Shaping a nanobody against a TusA family sulfurtransferase

The target is a sulfurtransferase TusA family protein from Thalassospira, possibly one domain of it: MSTSSSDDFDVILDARGLICPMPVLKAKKTLRDVPAGGVLKVMATDPGSVADMKAFCEMTGNRLRSSEKSDDVFIYHIEKVAP

The site spans strand, loop and helix residues, mostly in the first half of the chain.

The starting binder is a 126-residue nanobody: QVQLVETGGGLVQPGGSLRLSCTASGFTSSIYYLNWVRQAPGKGLEWLSGINTFNGNTYYADSVKGRFTISRDNAKNTLYLQMNSLQPDDTAVYFCAKGVLYVDPSGTTTYYLDYWGQGTQVTVSS

Folding the sequences together gives this model.
């Protein structure tokens, strides 16, 4: 997490209630609308999303800035990296 | 910690000009949308102008179109609002605000302002 008390992002995807692989697929789709250098925040509830987001960012070259759990919600900040 | 700080407010005579600045600090990413909003005494919030920081597109409320100009200095991470032909009814507290695009589980999008500065007072009086 880049900061402990504040939250910076440009787009937020609410994927709570969705079962894997839907959170990562919707994150992929939504990230198309995020400019290079922009940040997508994702909220998910399926614990399988942790591995999906990590693998997605590694495969695509986008930076996974943080991966956290708070009150049974998994929170991801993904930075769009220009090709 | 993330902050938006407005400066440049003050007292100006009718017909005068003023340039407001908004400096962002503590953000670790590019800021997608920046906006100016004002609140006149005893009134609600009025959105004035916005800019998309990646493509440079600018947007204005009809009430200020032609008089106010939003711009950004990419090198300084600073947002500006140039205000010309000011009149007493432009008297207000002026806020800088960061915009966010929210996408729900169904894919529906909405836009809202999630970080606000403390505001700077502009008073137009003869």
């Amino acid at each position: 997490m880049s900061t402990s008390s504040s939250d910076d992002f440009d787009v937020i995807l609410d994927a709570r209630g969705l079962i894997c692989p839907m959170p990562v697929l919707k994150a992929k789709k939504t990230l198309r609308d995020v400019p290079a250098g922009g940040v997508l925040k994702v909220m998910a509830t399926d614990p399988g999303s942790v591995a999906d987001m990590k693998a997605f960012c590694e495969m695509t070259g986008n930076r996974l800035r943080s991966s956290e759990k708070s009150d049974d919600v998994f929170i991801y900040h993904i930075e769009k990296v220009a090709p | 910690q993330v902050q938006l700080v407005e400066t440049g407010g003050g007292l100006v005579q009718p017909g005068g000009s003023l340039r407001l600045s908004c400096t962002a600090s503590g953000f670790t990413s590019s800021i997608y949308y920046l906006n100016w909003v004002r609140q006149a005494p005893g009134k609600g919030l009025e959105w004035l102008s916005g800019i998309n920081t990646f493509n440079g597109n600018t947007y204005y409320a009809d009430s200020v179109k032609g008089r106010f100009t939003i711009s950004r200095d990419n090198a300084k991470n600073t947002l500006y609002l140039q205000m010309n032909s000011l009149q007493p009814d432009d008297t207000a507290v002026y806020f800088c605000a960061k915009g966010v695009l929210y996408v729900d589980p169904s894919g529906t999008t909405t836009y809202y302002l999630d970080y606000w500065g403390q505001g700077t007072q502009v008073t137009v009086s003869s």

Every structure and binding outcome here is computed, not measured. Numbering is sequential along each chain. Each step makes substitutions in the template, the best binder so far.

Q: Thr28 lies in CDR1 and Val100 in CDR3, with contacts unknown because the starting design docks unreliably. Is Thr28Trp + Val100Lys harmful or helpful?

A: Helpful, by prediction, and it becomes the template. Lys100 rests against target Phe9 and Asp10 and hydrogen-bonds to the Phe9 backbone, while Trp28 makes no lasting contact. Lysine's positive charge may suit the acidic Asp10, though neither substitution is tested alone.

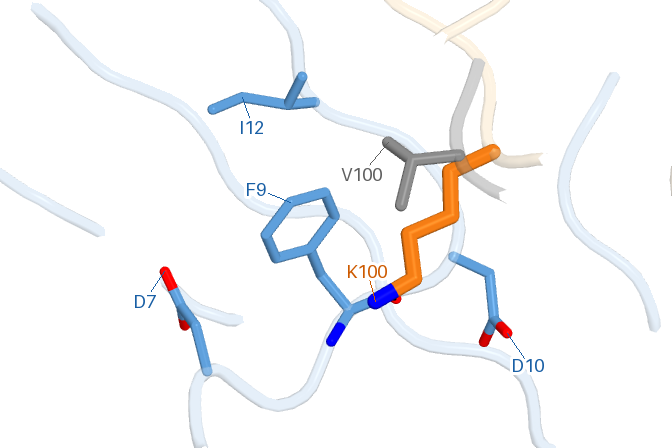
Val100Lys, old side chain gray and new orange, with target Asp7, Phe9, Asp10 and Ile12 in blue. Here and below, any dashes link polar atoms that lie close in one sampled model; the description keeps to bonds found in a majority of the models.

Q: Tyr59 in CDR2 has no steady partner, and Pro105 in CDR3 lies against target Asp14 and Leu18. Would Tyr59Phe + Pro105Gln be a stronger or weaker candidate?

A: Weaker, the prediction suggests. No reliable binding pose emerges. Losing proline's rigidity may loosen the loop, but the substitutions cannot be separated.

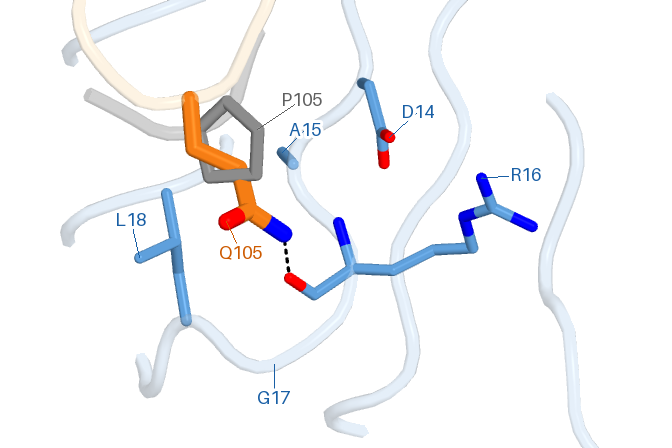
Pro105Gln with target Asp14 through Leu18.

Q: Asn55 in CDR2 lacks a steady contact, and Asp104 in CDR3 grazes target Leu13 and Asp14. Where does Asn55Val + Asp104Tyr stand relative to the template?

A: Far behind in predicted binding, with no dependable placement. Asparagine and aspartate often support turns, so loop shape may suffer.

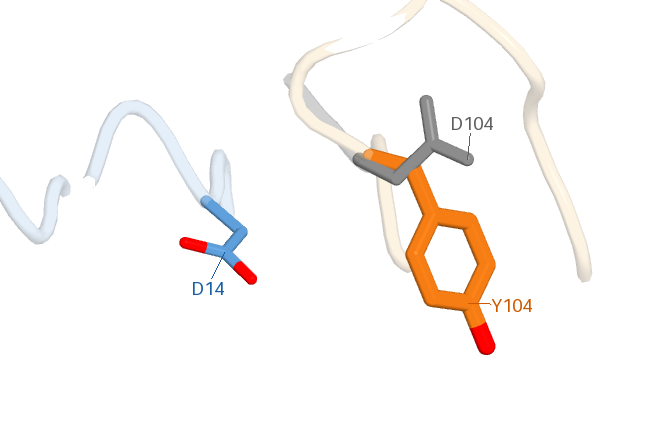
Asp104Tyr with target Asp14.

Q: Val103 in CDR3 forms backbone hydrogen bonds with target Ile12 and Asp14 and leans on Leu13. Does Val103Ile favour binding or disfavour it?

A: Disfavours it, as modelled, and the pose becomes uncertain. This strand-like pairing may leave little room for an extra methyl group.

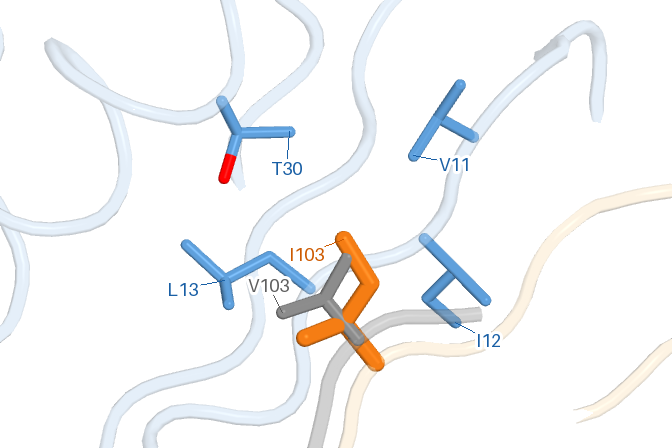
Val103Ile with target Val11, Ile12, Leu13 and Thr30.

Q: Tyr33 in CDR1 contacts target Asp10 and Val11 and hydrogen-bonds to the target's Asp33 backbone. Asp104 brushes target Leu13 and Asp14. What is predicted for Tyr33Arg + Asp104Arg?

A: Decline. No convincing complex forms. Flexible arginine may be a poor replacement for the aromatic ring, and the charge reversal at 104 could also contribute.

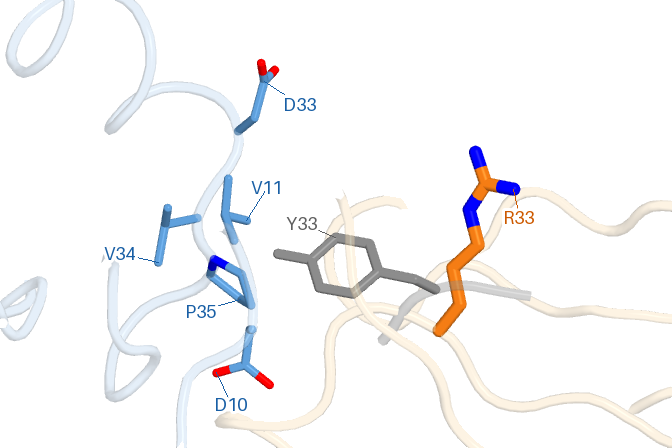
Tyr33Arg with target Asp10, Val11 and Asp33 through Pro35.

Q: Tyr32 in CDR1 rests on target Asp10 and Pro35, while Asp104 skims target Leu13 and Asp14. Is Tyr32Val + Asp104Leu harmful or helpful?

A: Very harmful, by prediction. Docking is unreliable, leaving no contacts to explain why.

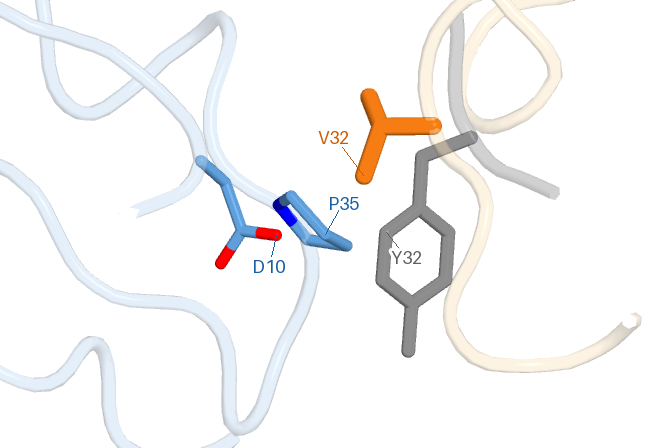
Tyr32Val with target Asp10 and Pro35.

Q: Tyr112 in CDR3 lies against target Ser2. Would Tyr112Ile be a stronger or weaker candidate?

A: Stronger, as computed, and it is carried forward. Ile112 only grazes target Ile12, and Lys100 loses its hydrogen bond to target Phe9, so the contacts do not explain the gain.

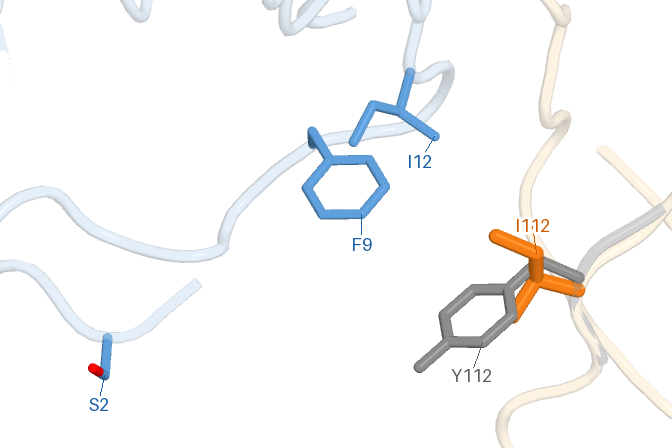
Tyr112Ile with target Ser2, Phe9 and Ile12.

Q: Tyr32 contacts target Asp10 and Pro35, and Phe54 in CDR2 covers target Asp33, Val34 and Pro35. Where does Tyr32Phe + Phe54Tyr stand?

A: Far behind the template in predicted binding, without a trustworthy pose. One ring loses a hydroxyl and the other gains one, and why that costs so much is unclear.

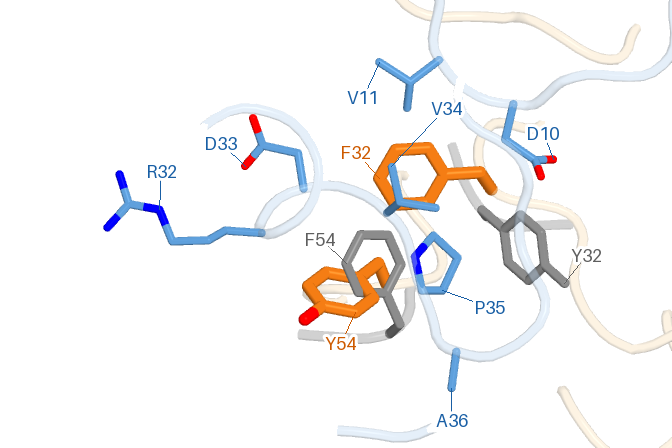
Tyr32Phe + Phe54Tyr with target Asp10, Val11 and Arg32 through Ala36.

Q: Tyr102 in CDR3 contacts target Ile12 and Asp14, hydrogen-bonding to the latter. Pro105 meets target Asp14 and Leu18. Does Tyr102Lys + Pro105Val favour binding or disfavour it?

A: Neither, the prediction suggests, so the template stays. Lys102 keeps only target Ile12, while Val105 contacts target Asp14 and Ala15 and pairs with the Asp14 backbone. Gains may offset losses.

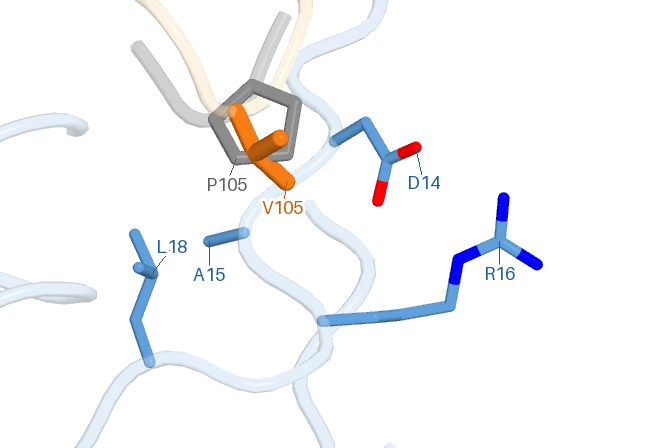
Pro105Val with target Asp14, Ala15, Arg16 and Leu18.

Q: Tyr33 engages target Asp10, Val11 and Asp33, and Tyr102 engages target Ile12 and Asp14. Briefly, what is predicted for Tyr33Asn + Tyr102Ala?

A: Steep decline. The binder finds no clear placement, plausibly because removing both rings sacrifices too much packing surface.

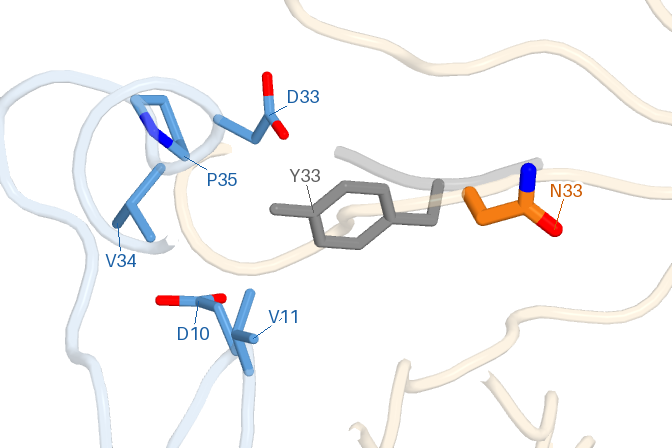
Tyr33Asn with target Asp10, Val11 and Asp33 through Pro35.

Q: Tyr32 sits against target Asp10 and Pro35, while Tyr111 in CDR3 has no steady partner. Is Tyr32Pro + Tyr111Phe harmful or helpful?

A: Helpful, by prediction, and both join the template. Pro32 contacts target Pro35, and Phe111 remains unengaged. In CDR2, Asn52 gains a hydrogen bond to the backbone of target Asp33, and Asn55 also bonds to that residue. Proline may reshape CDR1 and let CDR2 settle closer, though its effect is not isolated.

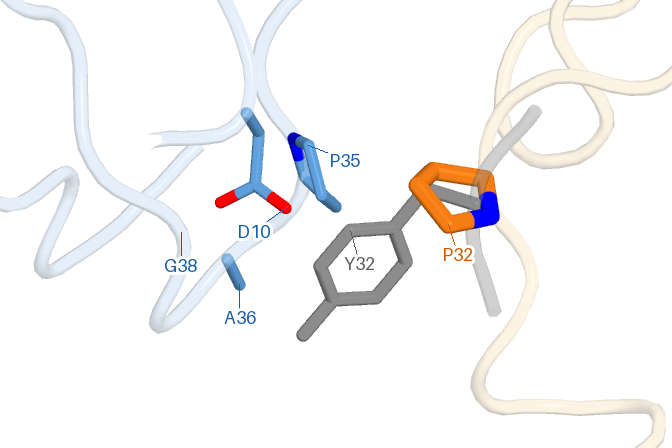
Tyr32Pro with target Asp10, Pro35, Ala36 and Gly38.

Q: Phe54 covers target Asp33 through Pro35, and Lys100 lies along target Phe9 and Asp10. Would Phe54Tyr + Lys100Val be a stronger or weaker candidate?

A: Much weaker, as computed, with no credible pose. This fits the first step's suggestion that lysine suits this acidic loop, although position 54 changes too.

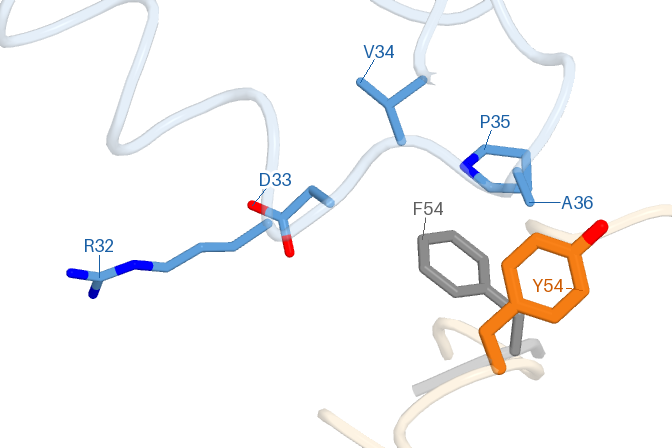
Phe54Tyr, overlaid on the template's pose, with target Arg32 through Ala36.

Q: Trp28 makes no lasting contact, and Phe54 still covers target Asp33 through Pro35. Where does Trp28Thr + Phe54Tyr stand?

A: Ahead in predicted binding, and it becomes the template. Thr28 is likewise unengaged, and Tyr54 rests on target Val34 and Pro35. These contacts leave the gain unexplained, but the earlier setbacks with Tyr54 may reflect its companion substitutions or different templates.

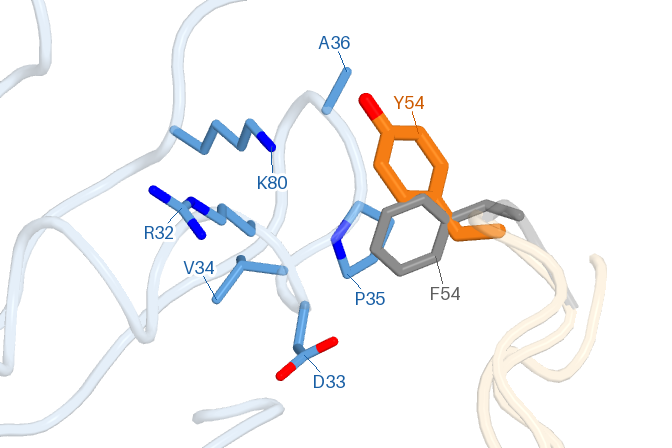
Phe54Tyr with target Arg32 through Ala36 and Lys80.

Q: Tyr54 contacts target Val34 and Pro35, and Pro105 contacts target Asp14 and Leu18. Does Tyr54Glu + Pro105Gln favour binding or disfavour it?

A: Strongly disfavours it, as modelled. Glu54 keeps target Pro35 and hydrogen-bonds to the Ala36 backbone. Gln105 touches target Asp14, Ala15 and Leu18 and bonds to the Asp14 and Arg16 backbones. However, Asn55 loses its hydrogen bonds to target Arg32 and Asp33. Trading a ring for negative charge near Asp33 may unsettle CDR2.

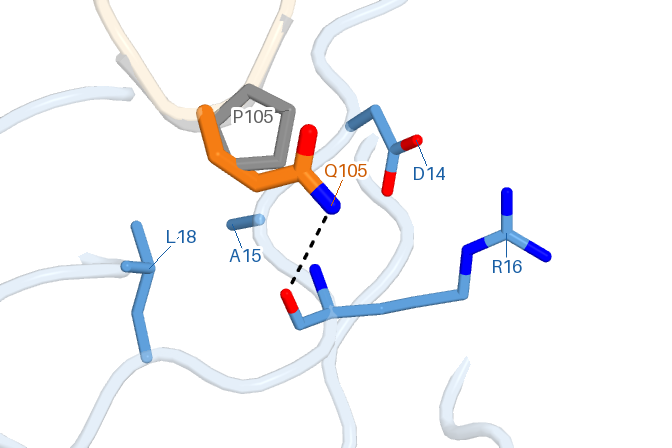
Pro105Gln with target Asp14, Ala15, Arg16 and Leu18.

Q: Leu101 in CDR3 pairs backbone to backbone with target Asp10 and Ile12 and presses against Val11 and Asp33. Briefly, what is predicted for Leu101Ser?

A: Steep decline. Ser101 keeps the backbone bonds and the contact with target Val11 but no longer reaches Asp33. Backbone pairing apparently needs the support of leucine's nonpolar bulk.

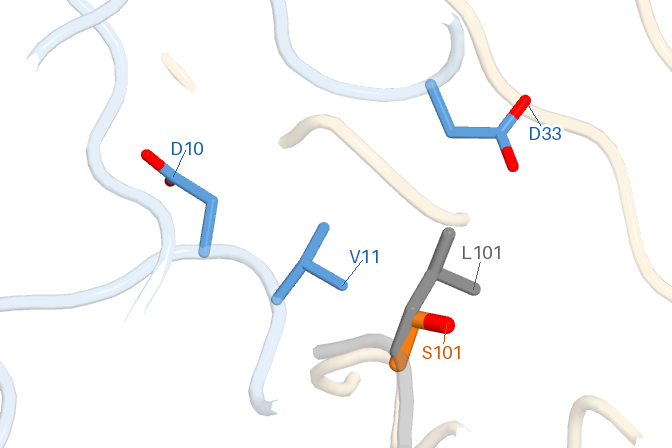
Leu101Ser with target Asp10, Val11 and Asp33.

Q: Leu101 engages target Asp10 through Ile12 and Asp33, while Pro105 meets target Asp14 and Leu18. Is Leu101Asn + Pro105His harmful or helpful?

A: Very harmful, by prediction, and docking becomes uncertain. A polar residue at 101 again seems unsuitable, though His105 may share the blame.

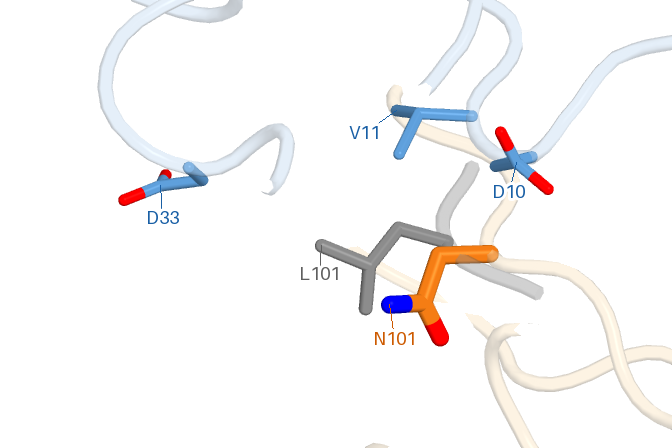
Leu101Asn with target Asp10, Val11 and Asp33.

Q: Pro32 now only brushes target Asp10 and Pro35, and Asn55 hydrogen-bonds to target Asp33 and the Arg32 backbone. Would Pro32Leu + Asn55Asp be a stronger or weaker candidate?

A: Much weaker, as computed. Leu32 settles against target Asp10 and Pro35, but Asp55 disengages. Tyr33 loses target Asp10, and Asn52 and Leu101 lose target Asp33. Aspartate lacks asparagine's side-chain hydrogen-bond donor and may repel Asp33, while the larger leucine could also shift the fit.

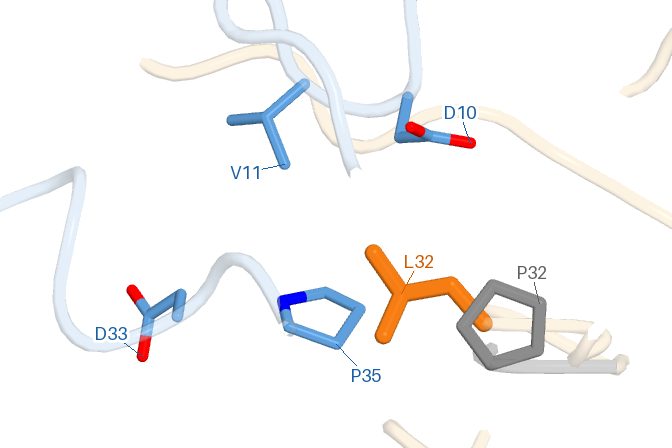
Pro32Leu with target Asp10, Val11, Asp33 and Pro35.

Q: Pro32 grazes target Asp10 and Pro35, and Asp104 grazes target Leu13 and Asp14. Where does Pro32Ala + Asp104Thr stand?

A: Behind the template in predicted binding. Ala32 skims target Pro35, and Thr104 keeps the same faint contacts. These explain little, so loop shape may be responsible.

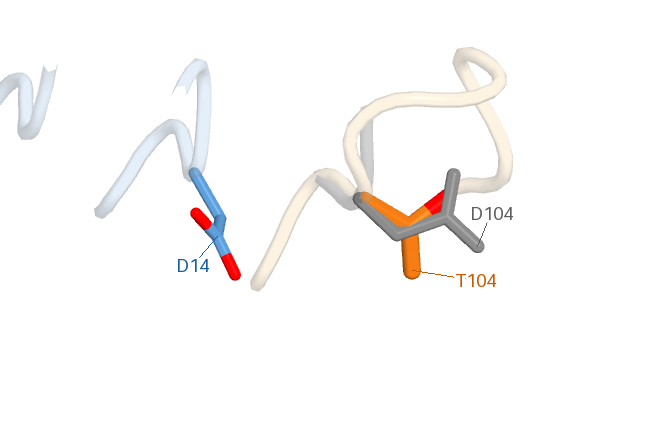
Asp104Thr with target Asp14.

The best design carries Tyr32Pro + Phe54Tyr + Val100Lys + Tyr111Phe + Tyr112Ile and is predicted to bind far better than the start: QVQLVETGGGLVQPGGSLRLSCTASGFTSSIPYLNWVRQAPGKGLEWLSGINTYNGNTYYADSVKGRFTISRDNAKNTLYLQMNSLQPDDTAVYFCAKGKLYVDPSGTTTFILDYWGQGTQVTVSS

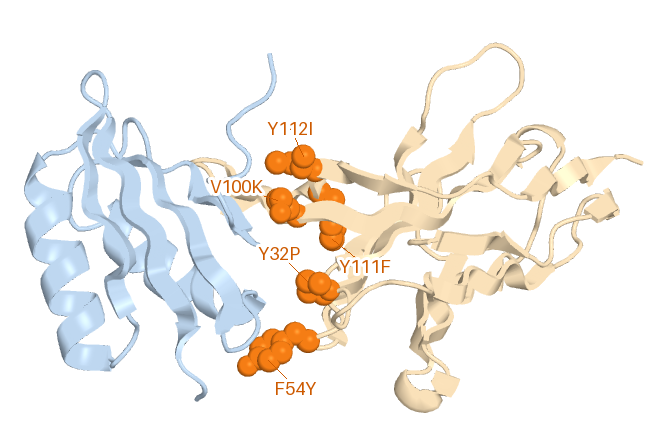
The final complex, target pale blue and binder pale orange, with side chains that differ from the start as orange spheres.

The predictions favour a CDR3 that pairs its backbone with target Asp10, Ile12 and Asp14. Its preferred side chains are a positive Lys100 beside target Phe9, a nonpolar Leu101 against Val11 and Asp33, and a compact Val103 against Leu13. Tyr102 and Pro105 cover target Asp14, though lysine and valine together do about as well.

They also favour aromatic binder residues at 33, against target Asp10 and Val11, and at 54, against target Val34 and Pro35. The neutral amides Asn52, Asn55 and Asn57 hydrogen-bond to target Asp33. Pro32 and Ile112 belong to the favoured design despite little contact.

The clearest things to avoid, by prediction, are a small polar residue at 101 and extra bulk at 103. Acidic residues at 54 or 55 and replacements of Tyr33 or Asp104 also fare poorly, though that evidence comes only from paired substitutions.